# Shaping a minibinder against gluconokinase

The target, a bacterial gluconokinase: MSQQANHNVYVVMGVSGCGKSTIGKRLAQRLNLPFYDADDFHPQANRDKMAAGQPLNDHDRQPWLETLAHNIQSWASAPEGGAVLACSALKRAYRDTLRSTPAVRFVLLVGSFELILSRMQQRSDHFMPATLLQSQFDTLETPGPPHDANDPAYHVAIGENPNHTVDRIIQAIDNEPHHD

The starting minibinder, 69 residues long: EELVELSEEDKEKMKRLGYILYDYTRETGSGNLKEAKEVLLENGFSESFIKKYKKRILQLIAFIYMFFN

A model of the two together, with the target as the first chain:
């Protein structure tokens, strides 16, 4: 199918601080698609835990992931369908759940621990524990390349301004072989 | 070094504080400590409460900021 991404749902993923929301919003503008943030879909119980400073476990995530998977199917099938979703999606099992339609495309934003930590510390006052970022990197189960049979993703390096990162995503999408 | 233990009365205040910081960080994307303190003061938390639980509040600010960024 040579049609531009009218029905694809692009999931911009990666560790905290990699720019998922910023890149996702700009990508959505460039593709003329709606933008959604996965963090807007948490049930109240998850919000309660996070407001209390408690990390979520996989049982907490499951109903949230199922809600996202349902919405992804709806966005892909709508008459003027498609979307960009920002979601960390760090584990393979999360991506498997979110892959509720063949129209899902993951975009992994790739940056080093040092680069991302330095960006986060510039955006906060003086207190940003490196251990919080390290846990994100420890959790990440890196997806395969775009044509991987089981867990495909576009891998896109961050490191310049957001517009250059979005250009790289568009280039990766446009270079997709005609046999997906 | 050790976190000050929350009294039973202060547990409910800390819970409300967490929701205020959660909403603020969600809306602004900011983890700025001075801004966070101003928001808490505007929402009725005293200087003495913030000072008493400073380490807990700093950890919570960092955790919530990390979650949204």
């Amino acid at each position: 199918m040579s049609q531009q991404a009218n029905h694809n749902v692009y999931v911009v993923m990666g560790v905290s601080g990699c720019g998922k929301s910023t890149i996702g919003k700009r990508l959505a503008q460039r593709l003329n698609l709606p933008f959604y943030d996965a963090d807007d879909f948490h049930p109240q119980a998850n919000r309660d835990k996070m407001a209390a400073g408690q990390p979520l476990n996989d049982h907490d995530r499951q109903p949230w992931l199922e809600t996202l998977a349902h919405n992804i199917q709806s966005w892909a099938s709508a008459p003027e369908g498609g979307a960009v979703l920002a979601c960390s999606a760090l584990k393979r099992a999360y991506r498997d759940t979110l892959r509720s339609t063949p129209a899902v495309r993951f975009v992994l934003l790739v940056g080093s621990f040092e680069l991302i930590l330095s960006r986060m510390q510039q955006r906060s006052d003086h207190f940003m524990p490196a251990t919080l970022l390290q846990s994100q990197f420890d959790t990440l189960e890196t997806p395969g390349p775009p044509h991987d049979a089981n867990d495909p993703a576009y891998h896109v390096a961050i490191g310049e301004n957001p517009n250059h990162t979005v250009d790289r995503i568009i280039q990766a999408i446009d270079n997709e072989p005609h046999h997906d | 070094e050790e976190l000050v233990e929350l009294s039973e009365e202060d547990k409910e205040k800390m819970k409300r504080l967490g929701y205020i910081l959660y909403d603020y960080t969600r809306e602004t994307g900011s983890g700025n400590l001075k801004e966070a303190k101003e928001v808490l003061l505007e929402n009725g938390f005293s200087e003495s409460f913030i000072k008493k639980y400073k380490k807990r509040i700093l950890q919570l600010i960092a955790f919530i900021y990390m979650f949204f960024n």

One side of the target site offers acidic Asp39, Asp40 and Asp48 beside a nonpolar patch at Met50 and Ala51. The binder meets it with Tyr19, Tyr22 and Arg26 of helix 1 and Phe63, Phe67 and Phe68 of helix 3. The rest of the site includes the target's Ser16 and Gly17 and the stretch from Met120 to Leu133, where binder Ala62, Tyr65, Met66 and Asn69 make contact.

All structures and binding effects described here come from computation rather than measurement. Each variant is built on the best design so far, the incumbent, and compared with it.

## Helix 1 and the two sides of the site

If G18N is introduced, the predicted verdict for binding is a large impairment. Binder Gly18, in helix 1, just grazes target Ala51, and with asparagine there the complex cannot be modelled reliably. Glycine has no side chain, so a reasonable inference is that the helix passes too close to the target to accommodate one. The starting design remains the incumbent.

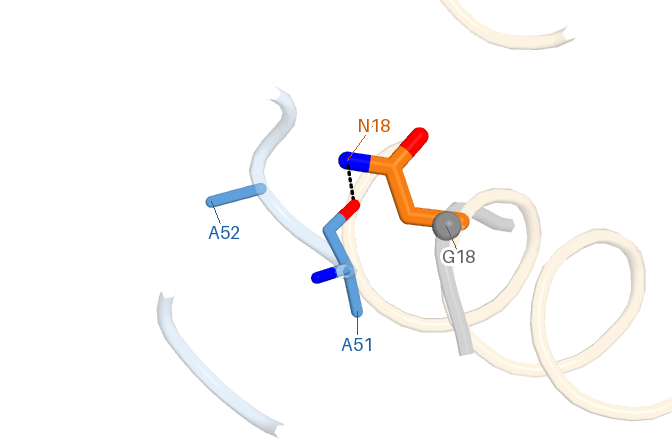
G18N beside target Ala51 and Ala52, with the old residue in gray, the new side chain in orange and the target's residues in blue. Dashes in these pictures mark polar contacts in a single prediction; only those that persist from model to model count as bonds in the text.

The L33I/F67M variant is predicted to bind the target better. In binder helix 2, Leu33 only brushes target His126 and Phe127, whereas Ile33 rests against both and against Asp125, with which it forms a hydrogen bond between backbones. In helix 3, Met67 keeps the phenylalanine's contact with target Met50 but gives up Asp39 and His42. Better seating on the target loop may explain the gain, although neither replacement is tested alone. Both are carried forward.

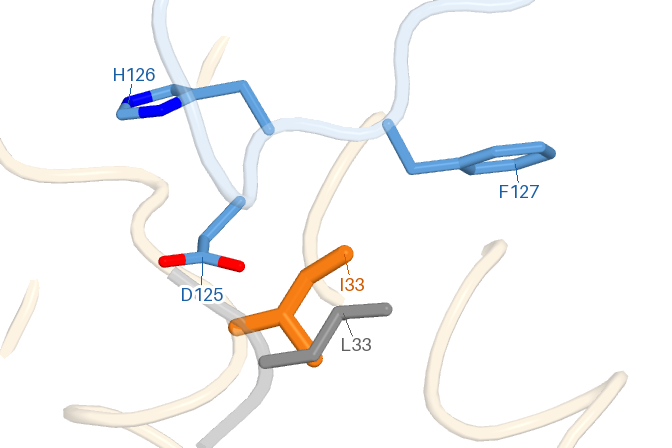
L33I with target Asp125, His126 and Phe127.

## The acidic patch and helix 3

Engineered into the incumbent, R26M/L60I/F68L greatly loosens predicted binding. Binder Arg26 forms a salt bridge with target Asp40; Met26 lies against Asp39 and Asp40 with no charge to offer them. Binder position 60 stays marginal, and Leu68 touches target Asp39 as Phe68 does. The lost charge pair is the most evident suspect, though its share of the damage is uncertain.

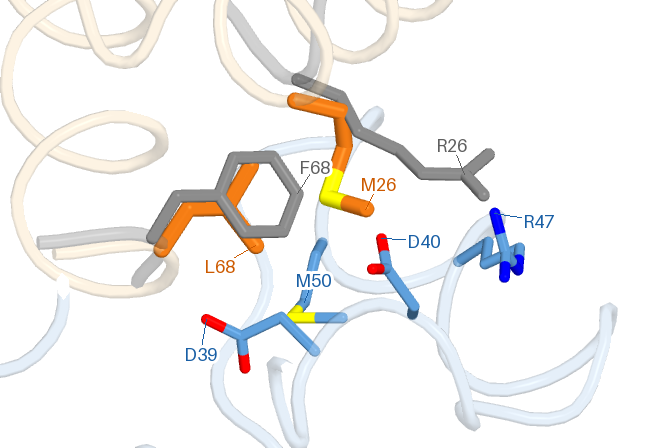
R26M and F68L with target Asp39, Asp40, Arg47 and Met50.

A62Y/F63V/F68H versus the incumbent gives a large predicted advantage to the incumbent. In binder helix 3, the bulky Tyr62 meets target Leu132 where alanine meets Phe127. Val63 keeps the phenylalanine's contacts with target Gly53, Gln54 and Pro55 but falls short of Met50. Elsewhere, binder Ile33 loses its backbone pairing with target Asp125, and binder Met66 leaves target Met128. New contacts, including a hydrogen bond from binder His68 to target Asp39, apparently cannot repay this disturbance.

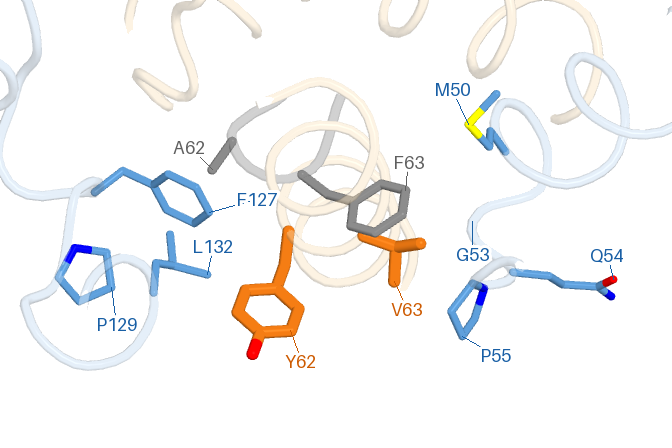
F63V and A62Y with target Met50, Gly53, Gln54, Pro55, Phe127, Pro129 and Leu132.

The E5P/Y19L/M66I variant is set against the incumbent, and its computed binding is indistinguishable. Binder position 5, in a loop, has no lasting contact with either side chain. Leu19 keeps target Ala51 but, lacking tyrosine's hydroxyl, loses the hydrogen bond to Asp48. Ile66 retains methionine's backbone hydrogen bond to target Ser16 and its packing with Met120, Leu132 and Leu133, while releasing Met128 and Gln136. These losses seem tolerable, unless the replacements offset one another. The incumbent stays.

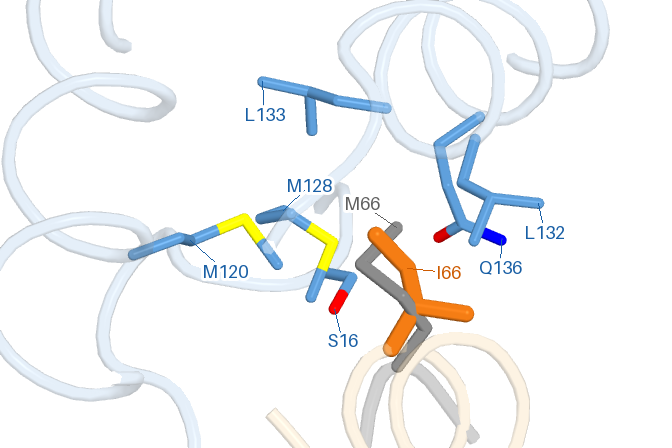
M66I among target Ser16, Met120, Met128, Leu132, Leu133 and Gln136.

## Around target Met50 and Asp125

If Y19M/Y22F/N32S is introduced, the expected result is impaired binding. Binder Met19 loses the hydrogen bond to target Asp48 and most of the packing with Asp48 and Ala51. Phe22 preserves the tyrosine's contacts with target Arg47, Met50 and Ala51. In the binder loop, Ser32 gains a hydrogen bond to target Asp125, as do the backbones of binder Ile33 and Lys34. The visible losses thus lie in helix 1, which may be where the cost arises.

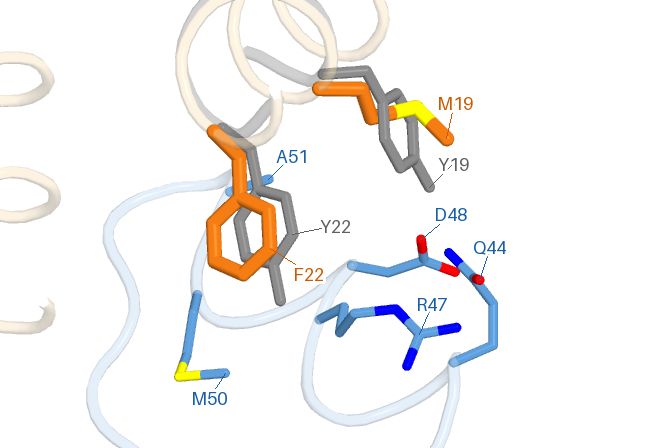
Y22F and Y19M with target Gln44, Arg47, Asp48, Met50 and Ala51.

The K34R variant is predicted to bind about as well as the incumbent. Lysine and arginine at this position in binder helix 2 both merely skim target Asp125. The charge is conserved and no salt bridge appears, consistent with a neutral exchange. Lys34 is retained.

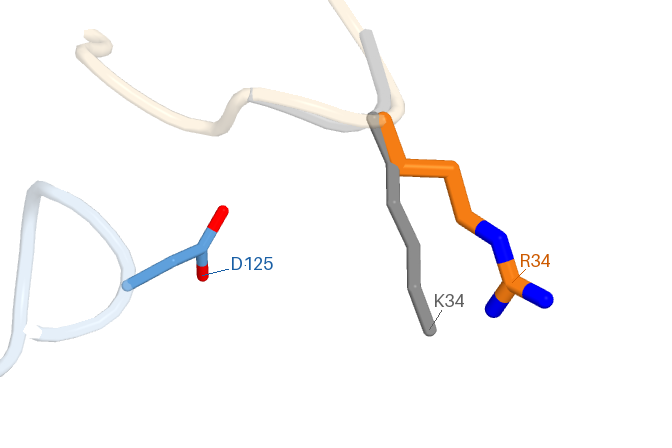
K34R beside target Asp125.

Engineered into the incumbent, I64V loosens modelled binding. Both side chains, in binder helix 3, make only glancing contact with target Met50, so the contacts do not explain the result. Valine is one carbon smaller and may leave space unfilled, either at the interface or within the binder.

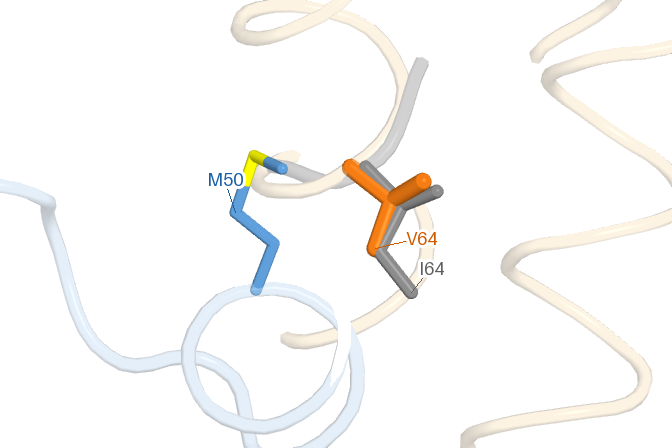
I64V beside target Met50.

Y22L/K34L/L60K versus the incumbent leaves the predicted advantage with the incumbent. The ring of binder Tyr22 spans target Arg47, Met50 and Ala51, but Leu22 reaches only Arg47. Binder Leu34 loses the faint contact with target Asp125. In return, binder Lys60 donates a hydrogen bond to the backbone of target Ala51, and binder Phe68 reaches target Met50. Losing the broad aromatic surface plausibly outweighs these additions, but the effects are not separated.

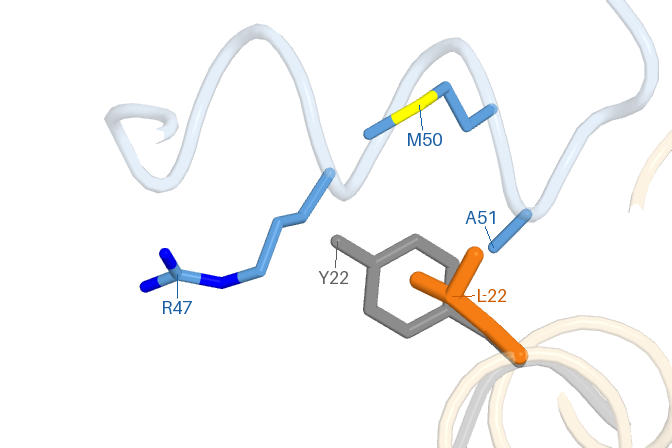
Y22L with target Arg47, Met50 and Ala51.

## The target loop from Arg123 to Met128

The N32S variant is set against the incumbent, and its predicted binding is superior. Binder Asn32 hovers near target Ser124, Asp125 and His126. Ser32 forms a hydrogen bond to Asp125 and a backbone hydrogen bond to His126, and the backbone of binder Lys34 also engages target Asp125. The shorter polar side chain probably lets the two loops settle together. N32S is carried forward, and its success alone points to the Y19M/Y22F pair as the source of the earlier impairment.

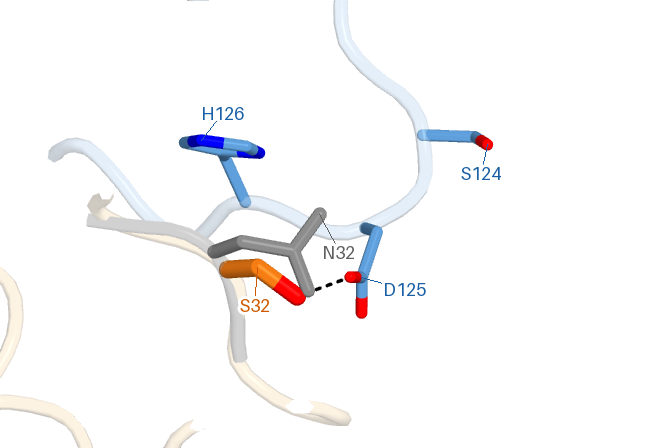
N32S with target Ser124, Asp125 and His126.

If L58R/Q59N is introduced, the computed verdict is essentially no change. In binder helix 3, Arg58 lies against target Phe127 as leucine does, perhaps using the nonpolar stem of its side chain. Asn59, like glutamine, scarcely reaches that ring. Binder Ile33 loses its packing with target His126 at no evident net cost, and the incumbent is kept.

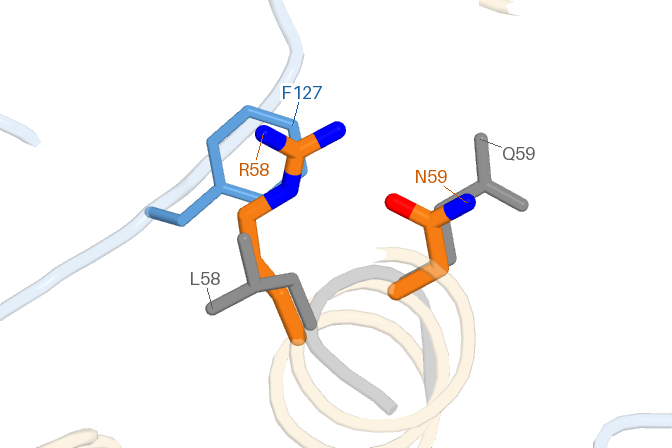
L58R and Q59N beside target Phe127.

The G31H variant is predicted to bind the target worse. Gly31, in the binder loop, lightly touches target Asp125 and His126. His31 forms a hydrogen bond to the backbone of target Met120 and lies against Arg123, His126 and Met128. Its neighbors, however, give ground: binder Ser32 loses its backbone hydrogen bond to target His126, and binder Ile33 loses both its backbone pairing with target Asp125 and its packing with Phe127. In this setting, the new contacts appear to be worth less than those they displace.

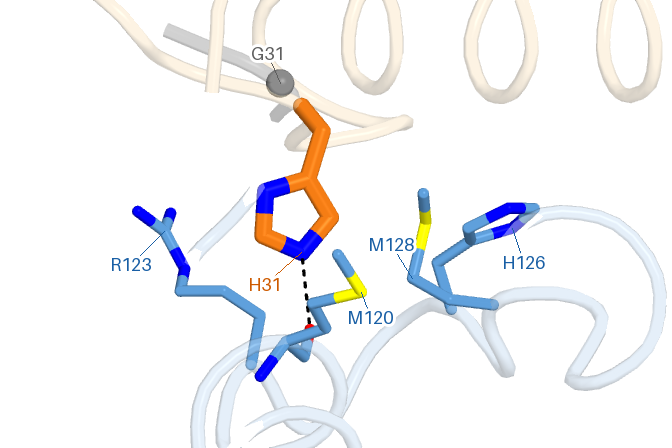
G31H with target Met120, Arg123, His126 and Met128.

Engineered into the incumbent, G18E/S32Y/I33M sharply loosens predicted binding. No dependable bound arrangement emerges, so new contacts cannot be read. The variant alters binder Ser32 and Ile33, which hold the target loop around Asp125, and again puts a side chain at binder position 18, next to target Ala51. The resemblance to G18N fits crowding there, although the other replacements may also contribute.

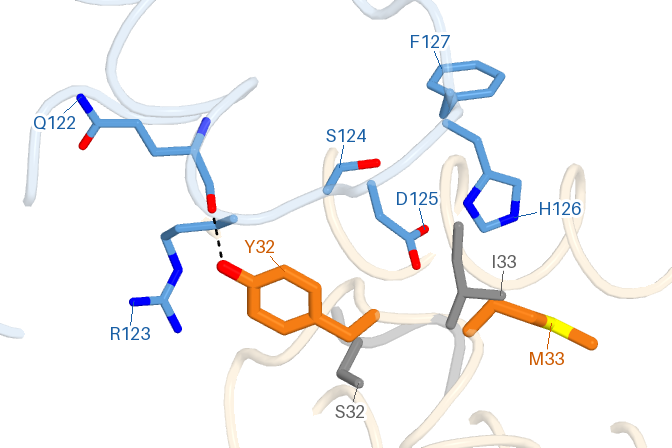
S32Y and I33M with the target stretch from Gln122 to Phe127.

## The end of helix 3 and its surroundings

Y65Q/M67V versus the incumbent gives the computed advantage to the incumbent. Binder Tyr65 lies against target Met120 and Met128 and forms a hydrogen bond to Arg123; Gln65 keeps only Met128. Binder Val67 still touches target Met50, as methionine does. Binder Ser32 also loses its backbone hydrogen bond to target His126, and Ile33 its backbone pairing with target Asp125. A weaker hold on this loop is the likely cost, though valine's poor helix propensity could add to it.

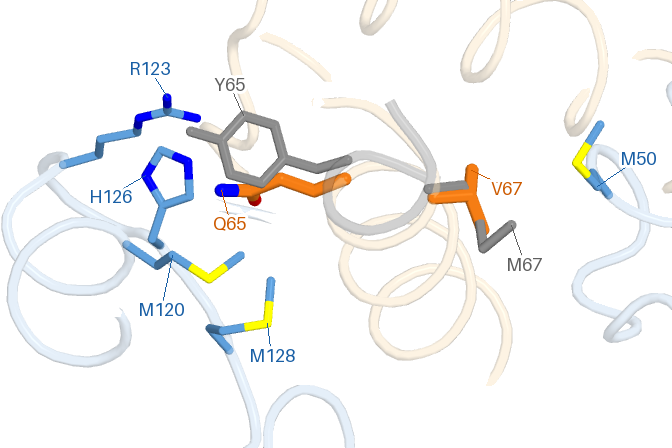
Y65Q and M67V with target Met50, Met120, Arg123, His126 and Met128.

The G31H/I64L/F68L variant is set against the incumbent, and its modelled binding is superior. Binder Leu64 packs against target Met50, which isoleucine only grazes, and Leu68 adds Met50 while keeping Asp39. Binder Met67 now reaches target Leu56, and binder Met66 reaches target Gln136. His31 makes much the same trade as before, bonding to the backbone of target Met120 while its neighbors lose contacts.

Because G31H alone impairs the same incumbent, the leucine pair appears to turn the balance, probably by enclosing target Met50 in nonpolar side chains. Neither leucine can be credited individually. All three replacements are carried forward.

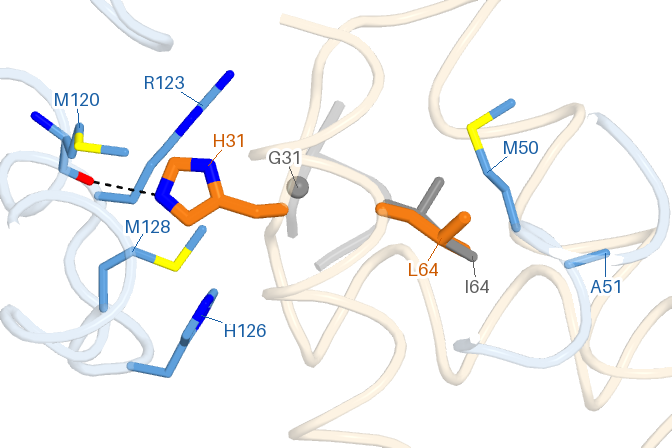
G31H and I64L with target Met50, Ala51, Met120, Arg123, His126 and Met128.

If L64T is introduced, the predicted verdict is severe impairment. The smaller, polar Thr64 hardly reaches target Met50. Binder Leu68 also loses Met50, and binder Met67 loses target Leu56, suggesting that Leu64 supports the whole cluster. Together with I64V, this argues for a large aliphatic side chain at position 64. Leucine is retained.

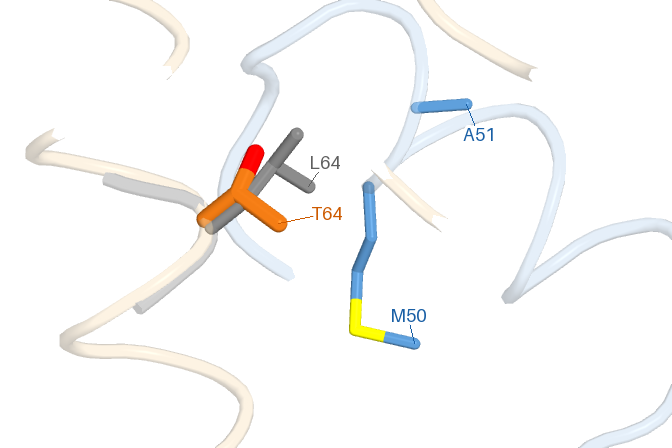
L64T with target Met50 and Ala51.

## The interface as a whole

The best design carries G31H/N32S/L33I/I64L/F67M/F68L. It is predicted to bind far better than the starting design, and its interface is modelled with confidence.

Its sequence: EELVELSEEDKEKMKRLGYILYDYTRETGSHSIKEAKEVLLENGFSESFIKKYKKRILQLIAFLYMMLN

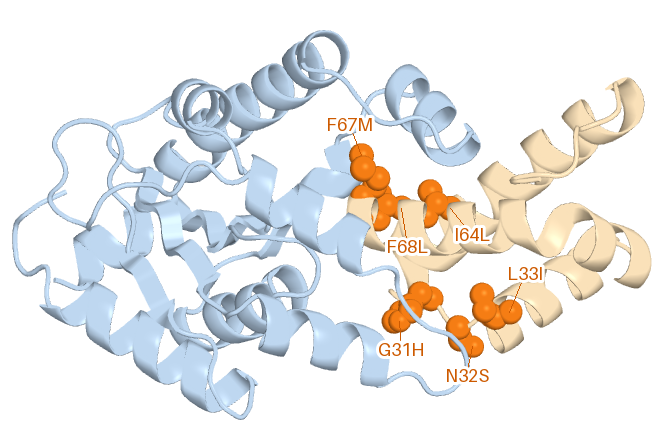
The final complex, with the target in pale blue, the binder in pale orange and the side chains that differ from the start as orange spheres.

The predictions favor a binder that surrounds target Met50 with large nonpolar side chains, here the rings of Tyr22 and Phe63 together with Leu64, Met67 and Leu68. At the target loop around Asp125, they favor a small hydrogen-bonding serine at binder position 32, backed by the main chain of Ile33 and Lys34. Binder His31 appears in an improved design only alongside the two leucines.

Around these anchors, the favored designs keep binder Arg26 paired with target Asp40, binder Tyr65 against target Met120 and Met128, and a hydrophobic residue at binder position 66 near target Leu132 and Leu133. Binder positions 5, 58 and 59 tolerate the replacements tried, and position 34 accepts arginine.

The predictions argue most directly against adding a side chain at binder Gly18 or placing a smaller or polar one at position 64. With less certainty, because the evidence comes from combined replacements, they also disfavor removing the charge at binder position 26 or the aromatic rings at 22, 63 and 65.